# Antibody Fv design against an HTH hxlR-type domain-containing protein

The target was an HTH hxlR-type domain-containing protein from Candidatus Verstraetearchaeota archaeon.

Target sequence: MKVSKLVNNATIDILLFISEHGPVRHREISKLVKSRGTLSVVLRELLEDELIARYVDVRGSPVKTYYVVTEKGKHVAKKFVELKELLSS

Starting Fv, numbered sequentially along each chain: VH: QVHLQQSGAELLRPGTSVKMSCKASGYTNILFYMGWTKQRPGHGLEWIGDILLFDGSTNYNEKFKGKATLTADKSSSTAYMQFSSLTSEDSAIYYCARDNLQLVGGPLPYYWGQGTSVTVSS VL: DIILTQDELSNPVTSGESVSISCRSSKSLVNEIGLNALNWFLQRPGQSPQLLIYLASIRASGVSDRFSGSGSGTDFTLEISRVKAEDVGVYYCQQIADDPLTFGGGTKLEIK

The predicted pose of the binder on its target:
């Protein structure tokens, strides 16, 4: 993922949310973005770049999906938080 | 290596309560259910319920609601099961088992404890 | 409750032979994402159960390739090739499709 795409408002917001509140349900993340299409694209890109991981609870009904930040994703999120702090000082 | 260590054997009187523990060590991920299963000689395996360590949510077999209470301490990766109003029918071996959520594209680790023997005698 | 039925093996098995263990479910175990929510466990004498197969057909880590699972919906089979003395014990199927989670009654494997 290009850095310019990561600094897109929705992508950064979603990564930081998962990093801070993970493990999180898909439905919790969907509250951050009004467009279901945008959410799907962002999650796919974060998964492909291995910034987040997806766990599935296959027991019972409904099947539940959880997202957690990876070690790589934690490092990226930390750098973004550091950048935000610099911009606000 | 993940290891599940269950609390020791119990010899108890009818009408009392017992609280047994199951500690997961060697792994710090809390994305798993700790499930509890009863085994009596000649009766196979009977699922009691489980608890998702991440958020403390529980699922119970209806047969054990009001009888069993499941709790967990996610900071120590320890699950507890309390049985109340014990009878001779509660004499069994009780296993805990760690059932990880399925990582997409990854393996599914699944581990059992050594069992806690409970004997209820009048 | 979903009832899982396991047949008994009629005779002890000769070492080196293959054996099939069946598990039949009173309801389909296909979940909403198309997976068969069935596990197989082995409990050796005096030991805790051990996961062999999950989601009907996927071998657990560290389990010999002599074990394979197949089936879908309501009918499932565990195959054990080249049976060894270490395979002696009781084999349980378990469904995780619906609460309460249930086990089959077990199938005892003995070697003559």

All structures and outcomes here were computed, and none reflects a measured affinity.

## Candidate 1

The changes were VH L31Q, Y33H and L103P. VH L31 had packed against target P23 and Y55, and VH L103 against Y55. VH Y33 had hydrogen-bonded to target D57 and rested against D57 and R59.

The candidate ranked worse than the start and could not be placed reliably on the target. Losing nonpolar cover over target Y55, or the tyrosine's hydrogen bond, may have contributed.

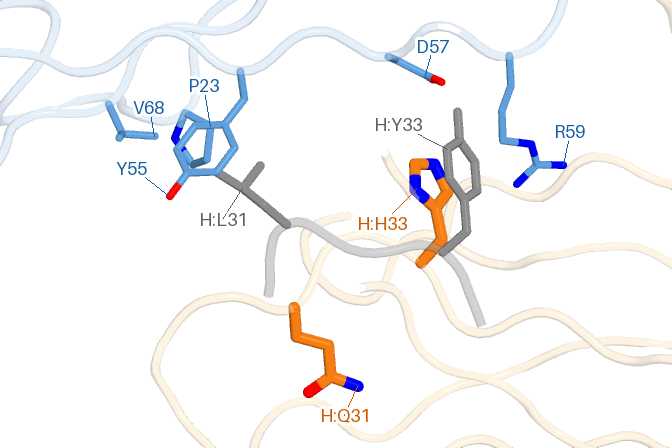
VH L31Q and Y33H overlaid on the earlier pose near target P23, Y55, D57 and R59, with old side chains gray, new ones orange and target residues blue. Only one of the repeated predictions is pictured each time, with dashes for its possible hydrogen bonds; the text goes by what most predictions agree on, which may be fewer bonds.

## Candidate 2

VL A97G replaced a residue that grazed target G60 and S61, and VL L101T one that lay against target R59.

Predicted binding was weaker, and the binding position became uncertain. Threonine may have covered the arginine's hydrocarbon stem less well, while glycine could have loosened CDR-L3.

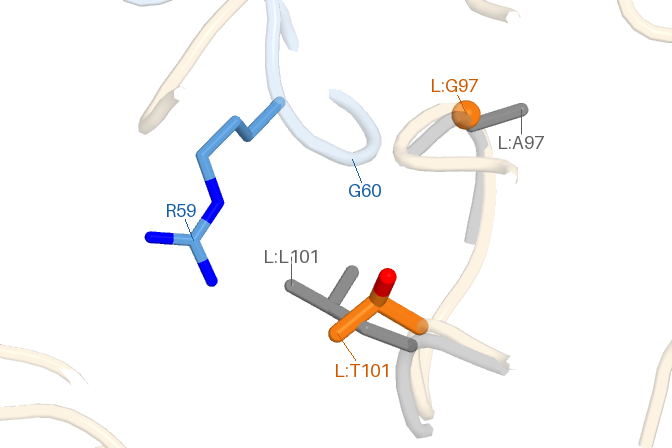
VL A97G and L101T overlaid on the earlier pose beside target R59 and G60.

## Candidate 3

This candidate combined VH L52T with VL I96M and D98S. VH L52 had brushed target Y66, and VL D98 had brushed G60. VL I96 had packed against target R59 and made a backbone hydrogen bond with G60.

The set was predicted to be deleterious, so the start remained the best design so far. No dependable complex emerged to explain why.

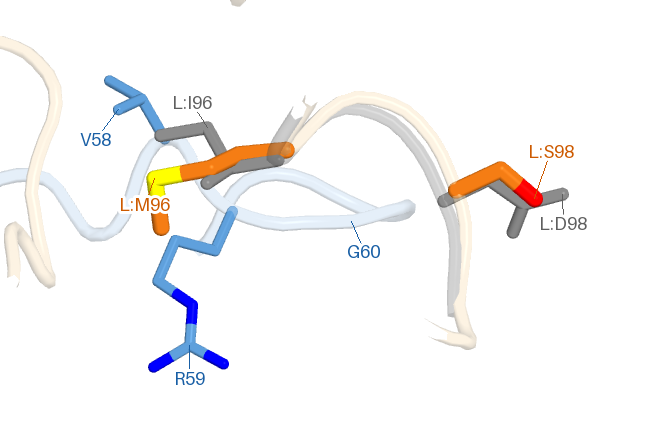
VL I96M and D98S overlaid on the earlier pose near target V58, R59 and G60.

## Candidate 4

The changes were VH D99A, at a residue in marginal contact with target R59, and VL A37V, at one with no consistent target contact.

The pair was predicted to improve binding, and both were carried forward. VL V37 reached target V58, while VH A99 made no lasting contact. Hydrogen bonds appeared from VH N29 to target Y55 and from VL E32 to target S61, and the VL I96 backbone bond disappeared. Valine's extra methyl groups plausibly filled space beside a hydrophobic partner, although neither change was tested alone.

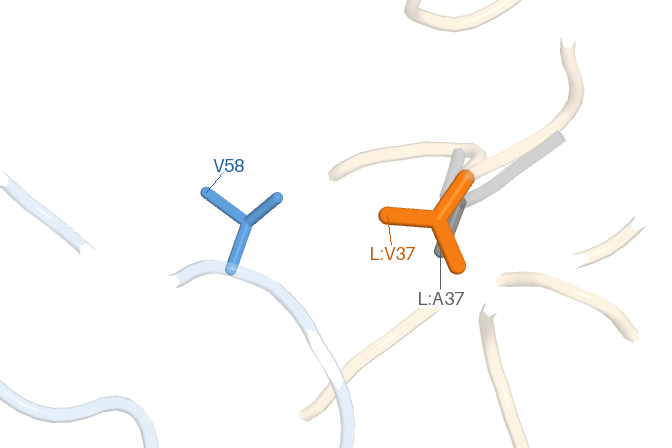
VL A37V beside target V58.

## Candidate 5

VH Y27P and L52F were combined with VL A97N. VH Y27 had no regular target contact, VH L52 had skimmed target Y66, and VL A97 had skimmed G60.

The candidate ranked better and became the best design so far, with all three changes kept. VH F52 packed against target Y66, while VH P27 and VL N97 touched no more than their predecessors. The VH N29 hydrogen bond was lost. A larger aromatic face meeting the tyrosine was the likeliest benefit, though the other changes could have affected loop shape.

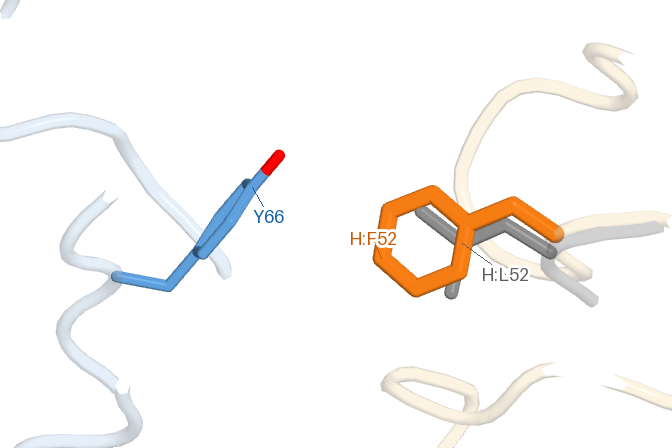
VH L52F beside target Y66.

## Candidate 6

VH Y33E replaced the tyrosine that engaged target D57 and R59, and VL I33R the isoleucine resting on target V63.

Predicted binding was much weaker, with no trustworthy placement of the Fv. Both changes introduced charge where it probably fitted poorly: glutamate near an aspartate, and arginine against a valine.

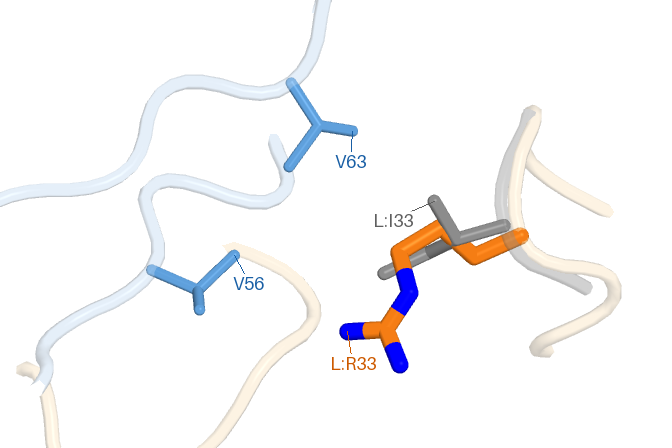
VL I33R overlaid on the earlier pose near target V56 and V63.

## Candidate 7

The changes were VH Y33F, N59S and V104L. VH Y33 had hydrogen-bonded to target D57, and VH N59 had lightly touched R59. VH V104 had met target R54 through packing and a backbone hydrogen bond.

The combination ranked far worse. VH F33 still packed against target D57 and R59 but lacked the hydroxyl for the hydrogen bond. VH S59 stayed peripheral, and VH L104 kept its contacts and added target V56. The missing hydrogen bond was the clearest suspect, consistent with the earlier replacements of VH Y33.

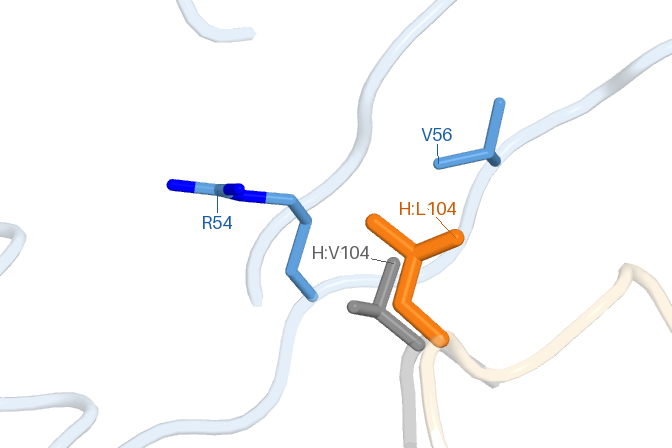
VH V104L beside target R54 and V56.

## Candidate 8

VH D50E and L103F accompanied VL I96L. VH D50 had formed a salt bridge with target R59, VH L103 had covered Y55, and VL I96 had by now only grazed V58 and R59.

These changes were predicted to be strongly deleterious. VH E50 kept the salt bridge, VH F103 stayed on target Y55, and VL L96 packed against target R59. The VH N29 hydrogen bond returned, but target R59 lost its packing with VL L101 and a salt bridge to VL D99. The longer acid or the reshaped VL side chain may have disturbed the arginine's fit.

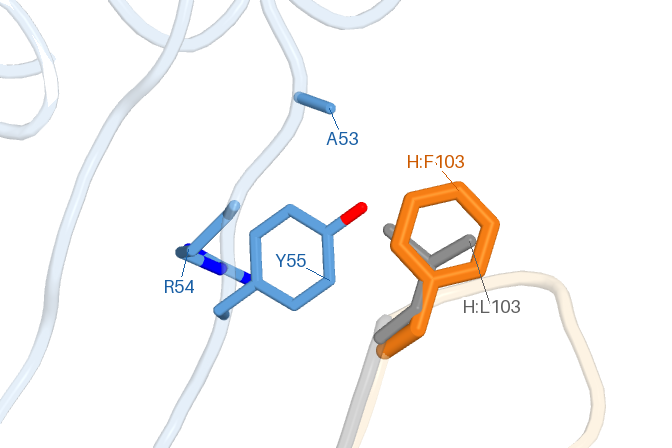
VH L103F near target A53, R54 and Y55.

## Candidate 9

VH L103Q changed the leucine on target Y55. VL E32D shortened a glutamate that packed against target P62 and V63 and hydrogen-bonded to S61 and the V63 backbone.

The pair was predicted to be neutral and was not kept. VH Q103 packed against target A53 as well as Y55. VL D32 retained target S61 and P62 but lost V63, and a hydrogen bond from VL N31 to the target V58 backbone disappeared. Either both positions tolerated these changes or gains offset losses.

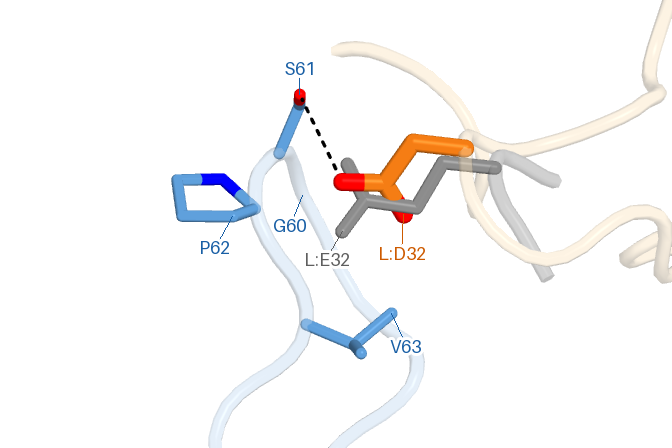
VL E32D beside target G60, S61, P62 and V63.

## Candidate 10

VH Y33H altered the hydrogen-bond partner of target D57, and VH F52Y added a hydroxyl to the ring lying against target Y66.

The candidate ranked much worse, and its position on the target was unresolved. Histidine can form hydrogen bonds but may have been too short to stand in for tyrosine. The added hydroxyl could also have been hard to accommodate.

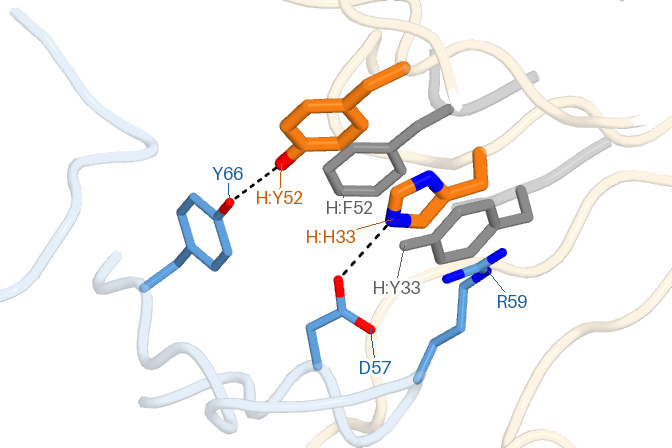
VH Y33H and F52Y with target D57, R59 and Y66.

## Candidate 11

The changes were VH L31R, L103M and V104N. VH L31 had packed against target P23, Y55 and Y66, VH L103 against Y55, and VH V104 against R54, with which it also shared a backbone hydrogen bond.

The set was predicted to impair binding severely, and it yielded no reliable complex. Arginine probably suited the proline and tyrosine surface poorly, while asparagine may have weakened nonpolar packing against target R54.

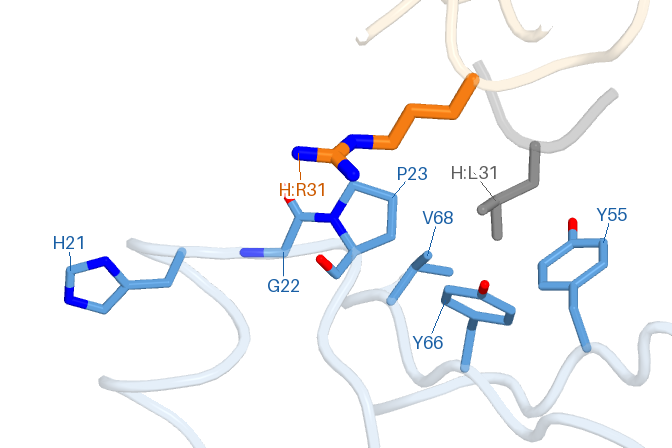
VH L31R overlaid on the earlier pose near target P23, Y55 and Y66.

## Candidate 12

VH L31I and L101V were combined with VL L35I. VH L31 had contacted target P23, Y55 and Y66, and VH L101 had spanned Y55, V56, D57 and Y66. VL L35 had brushed target V58.

Predicted binding was weaker. VH I31 and V101 both lost target Y66 while keeping their other partners. VL I35 remained marginal, and the VL N31 hydrogen bond was lost. Side chains branching close to the backbone apparently could not match leucine's reach toward the tyrosine.

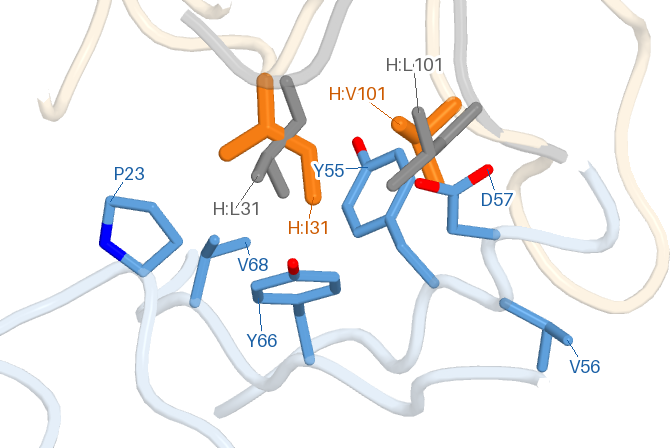
VH L101V and L31I near target P23, Y55, D57 and Y66.

## Candidate 13

VH F54L replaced a ring packed against target P23 and Y66. VL I96W enlarged a residue at the edge of target V58 and R59.

This pair ranked worse. VH L54 kept both partners, VL W96 packed against target R59, and the VH N29 hydrogen bond reappeared. The contacts did not explain the decline, though tryptophan's bulk may have strained the fit.

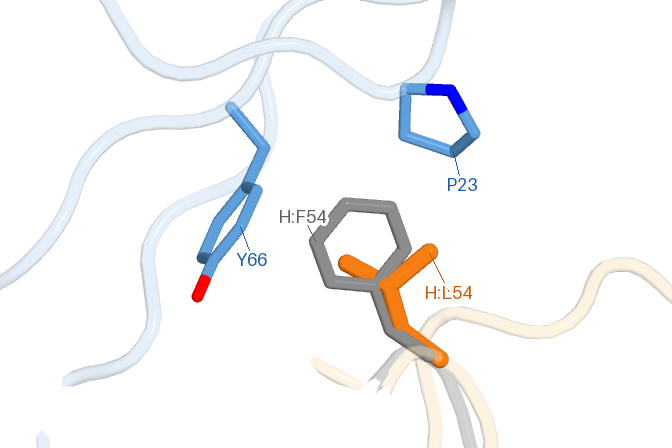
VH F54L beside target P23 and Y66.

## Candidate 14

The changes were VH F54I with VL E32L and L101F. VH F54 had covered target P23 and Y66, VL E32 had engaged S61, P62 and V63, and VL L101 had lain against R59.

Predicted binding fell sharply. VH I54 lost target Y66, and VL L32 only grazed target S61, its side chain unable to form glutamate's hydrogen bonds. VL F101 stayed on target R59. The VL I96 backbone bond returned, but the VL D99 salt bridge disappeared. Losses in several places probably added up.

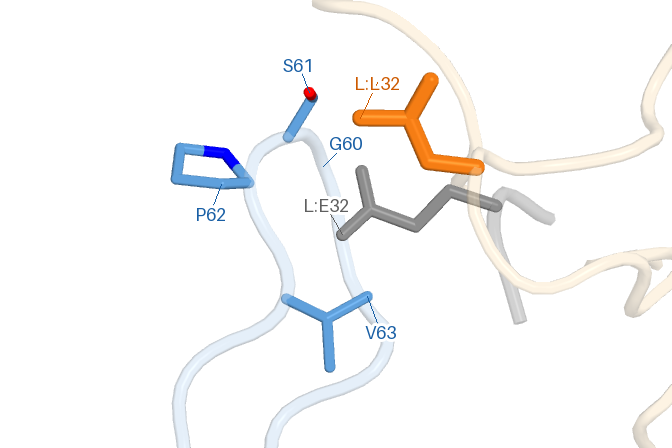
VL E32L beside target G60, S61, P62 and V63.

## Candidate 15

VH F54L and G106S accompanied VL D99Y. VH F54 had packed against target P23 and Y66, VH G106 had no persistent target contact, and VL D99 had formed a salt bridge with target R59.

The combination was predicted to be beneficial and became the best design so far. VH L54 kept both partners, and VH S106 made no stable contact. VL Y99 packed against target R59 and G60. The VL I96 backbone bond to target G60 returned, while VL N31 lost its hydrogen bond and VL E32 its bond to target S61.

Tyrosine's broad face may have more than repaid the lost salt bridge, with VH D50 still pairing with the arginine. VH F54L had also appeared in candidate 13, so it could not be assumed to help by itself.

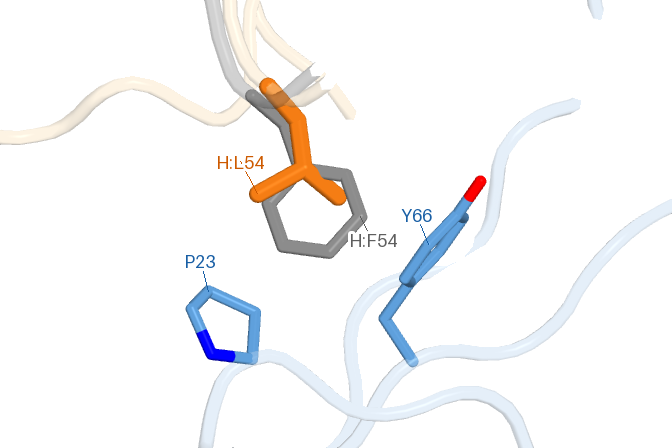
VH F54L beside target P23 and Y66.

## Candidate 16

VH L53M and P109E changed two residues without consistent target contacts.

The ranking was essentially unchanged, and neither change was kept. The new side chains also stayed clear of the target, which probably explained the indifference.

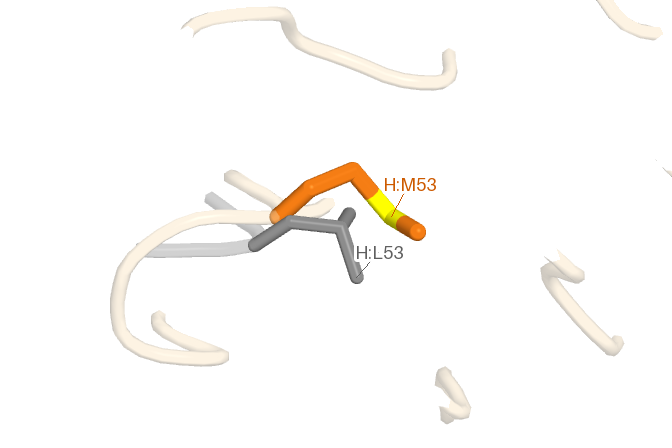
VH L53M, with no target residue close enough to be drawn.

## Candidate 17

VH L31F and L54Q were combined with VL L35F. Both VH leucines had packed against target P23 and Y66, with VH L31 also on Y55. VL L35 had skimmed target V58.

The candidate ranked far worse. VH F31 kept its partners and VL F35 stayed marginal, but VH Q54 lost target Y66 and only brushed P23. VH L101 also lost target V56. Polar glutamine likely suited this hydrophobic patch poorly, and the larger rings may have shifted their neighbours.

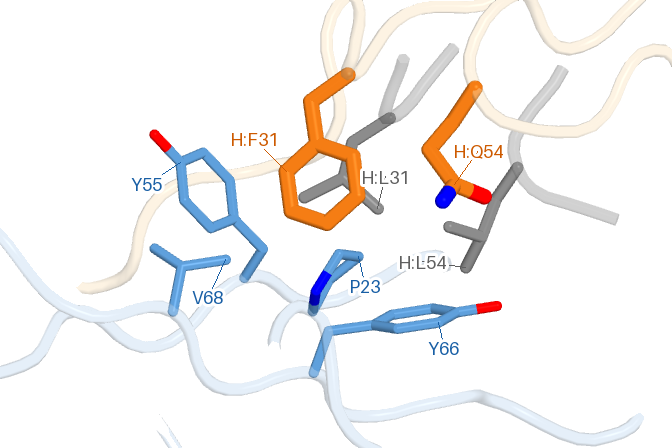
VH L31F and L54Q near target P23, Y55, Y66 and V68.

## Candidate 18

VH L101H replaced the leucine spanning target Y55, V56, D57 and Y66. VL N31Y enlarged a residue lightly touching target V58 and V63.

The pair was predicted to impair binding greatly, and no convincing placement was found. A polar ring may have fitted the leucine's site badly, although crowding by the tyrosine was also possible.

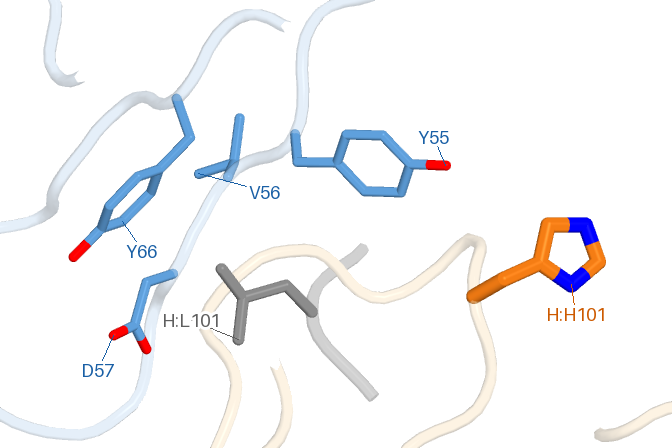
VH L101H overlaid on the earlier pose near target Y55, V56, D57 and Y66.

## The final design and what the target favored

Candidate 15 was the best overall. It carried VH Y27P, L52F, F54L, D99A and G106S, and VL A37V, A97N and D99Y. It ranked far better than the start, with moderate confidence in its predicted interface.

Final sequences: VH: QVHLQQSGAELLRPGTSVKMSCKASGPTNILFYMGWTKQRPGHGLEWIGDIFLLDGSTNYNEKFKGKATLTADKSSSTAYMQFSSLTSEDSAIYYCARANLQLVGSPLPYYWGQGTSVTVSS VL: DIILTQDELSNPVTSGESVSISCRSSKSLVNEIGLNVLNWFLQRPGQSPQLLIYLASIRASGVSDRFSGSGSGTDFTLEISRVKAEDVGVYYCQQINDYPLTFGGGTKLEIK

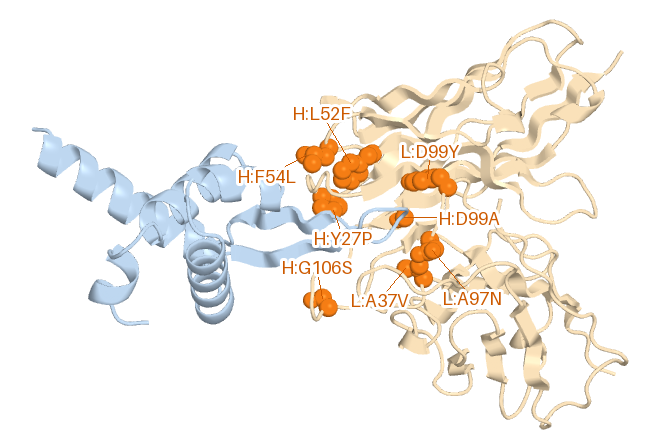
The final complex, with the target pale blue, the binder pale orange and side chains that differ from the start shown as orange spheres.

Because changes were always tested in groups, each preference below was an inference. The predictions favored hydrophobic cover over target P23, Y55 and Y66, from leucines at VH 31 and 101, phenylalanine at VH 52, and leucine or phenylalanine at VH 54. VH 103 appeared to accept glutamine as well as leucine. Beside it, VH Q102 and V104 held the target strand through backbone hydrogen bonds to V56 and R54.

Around target D57 and R59, the predictions favored the hydroxyl and ring of VH Y33, the short acid VH D50, and packing from VL Y99 and L101, with VL I96 bonding to the target G60 backbone. Along the same target loop, they favored VL V37 against V58, VL I33 against V63, and an acid at VL 32 beside P62.

The predictions argued against replacing VH Y33, putting polar or charged residues at VH 31, 54 or 101, and losing contact with target Y66 through isoleucine or valine substitutions. Added bulk at VL 96 or 101 also appeared only in lower-ranked candidates, even when it packed against target R59.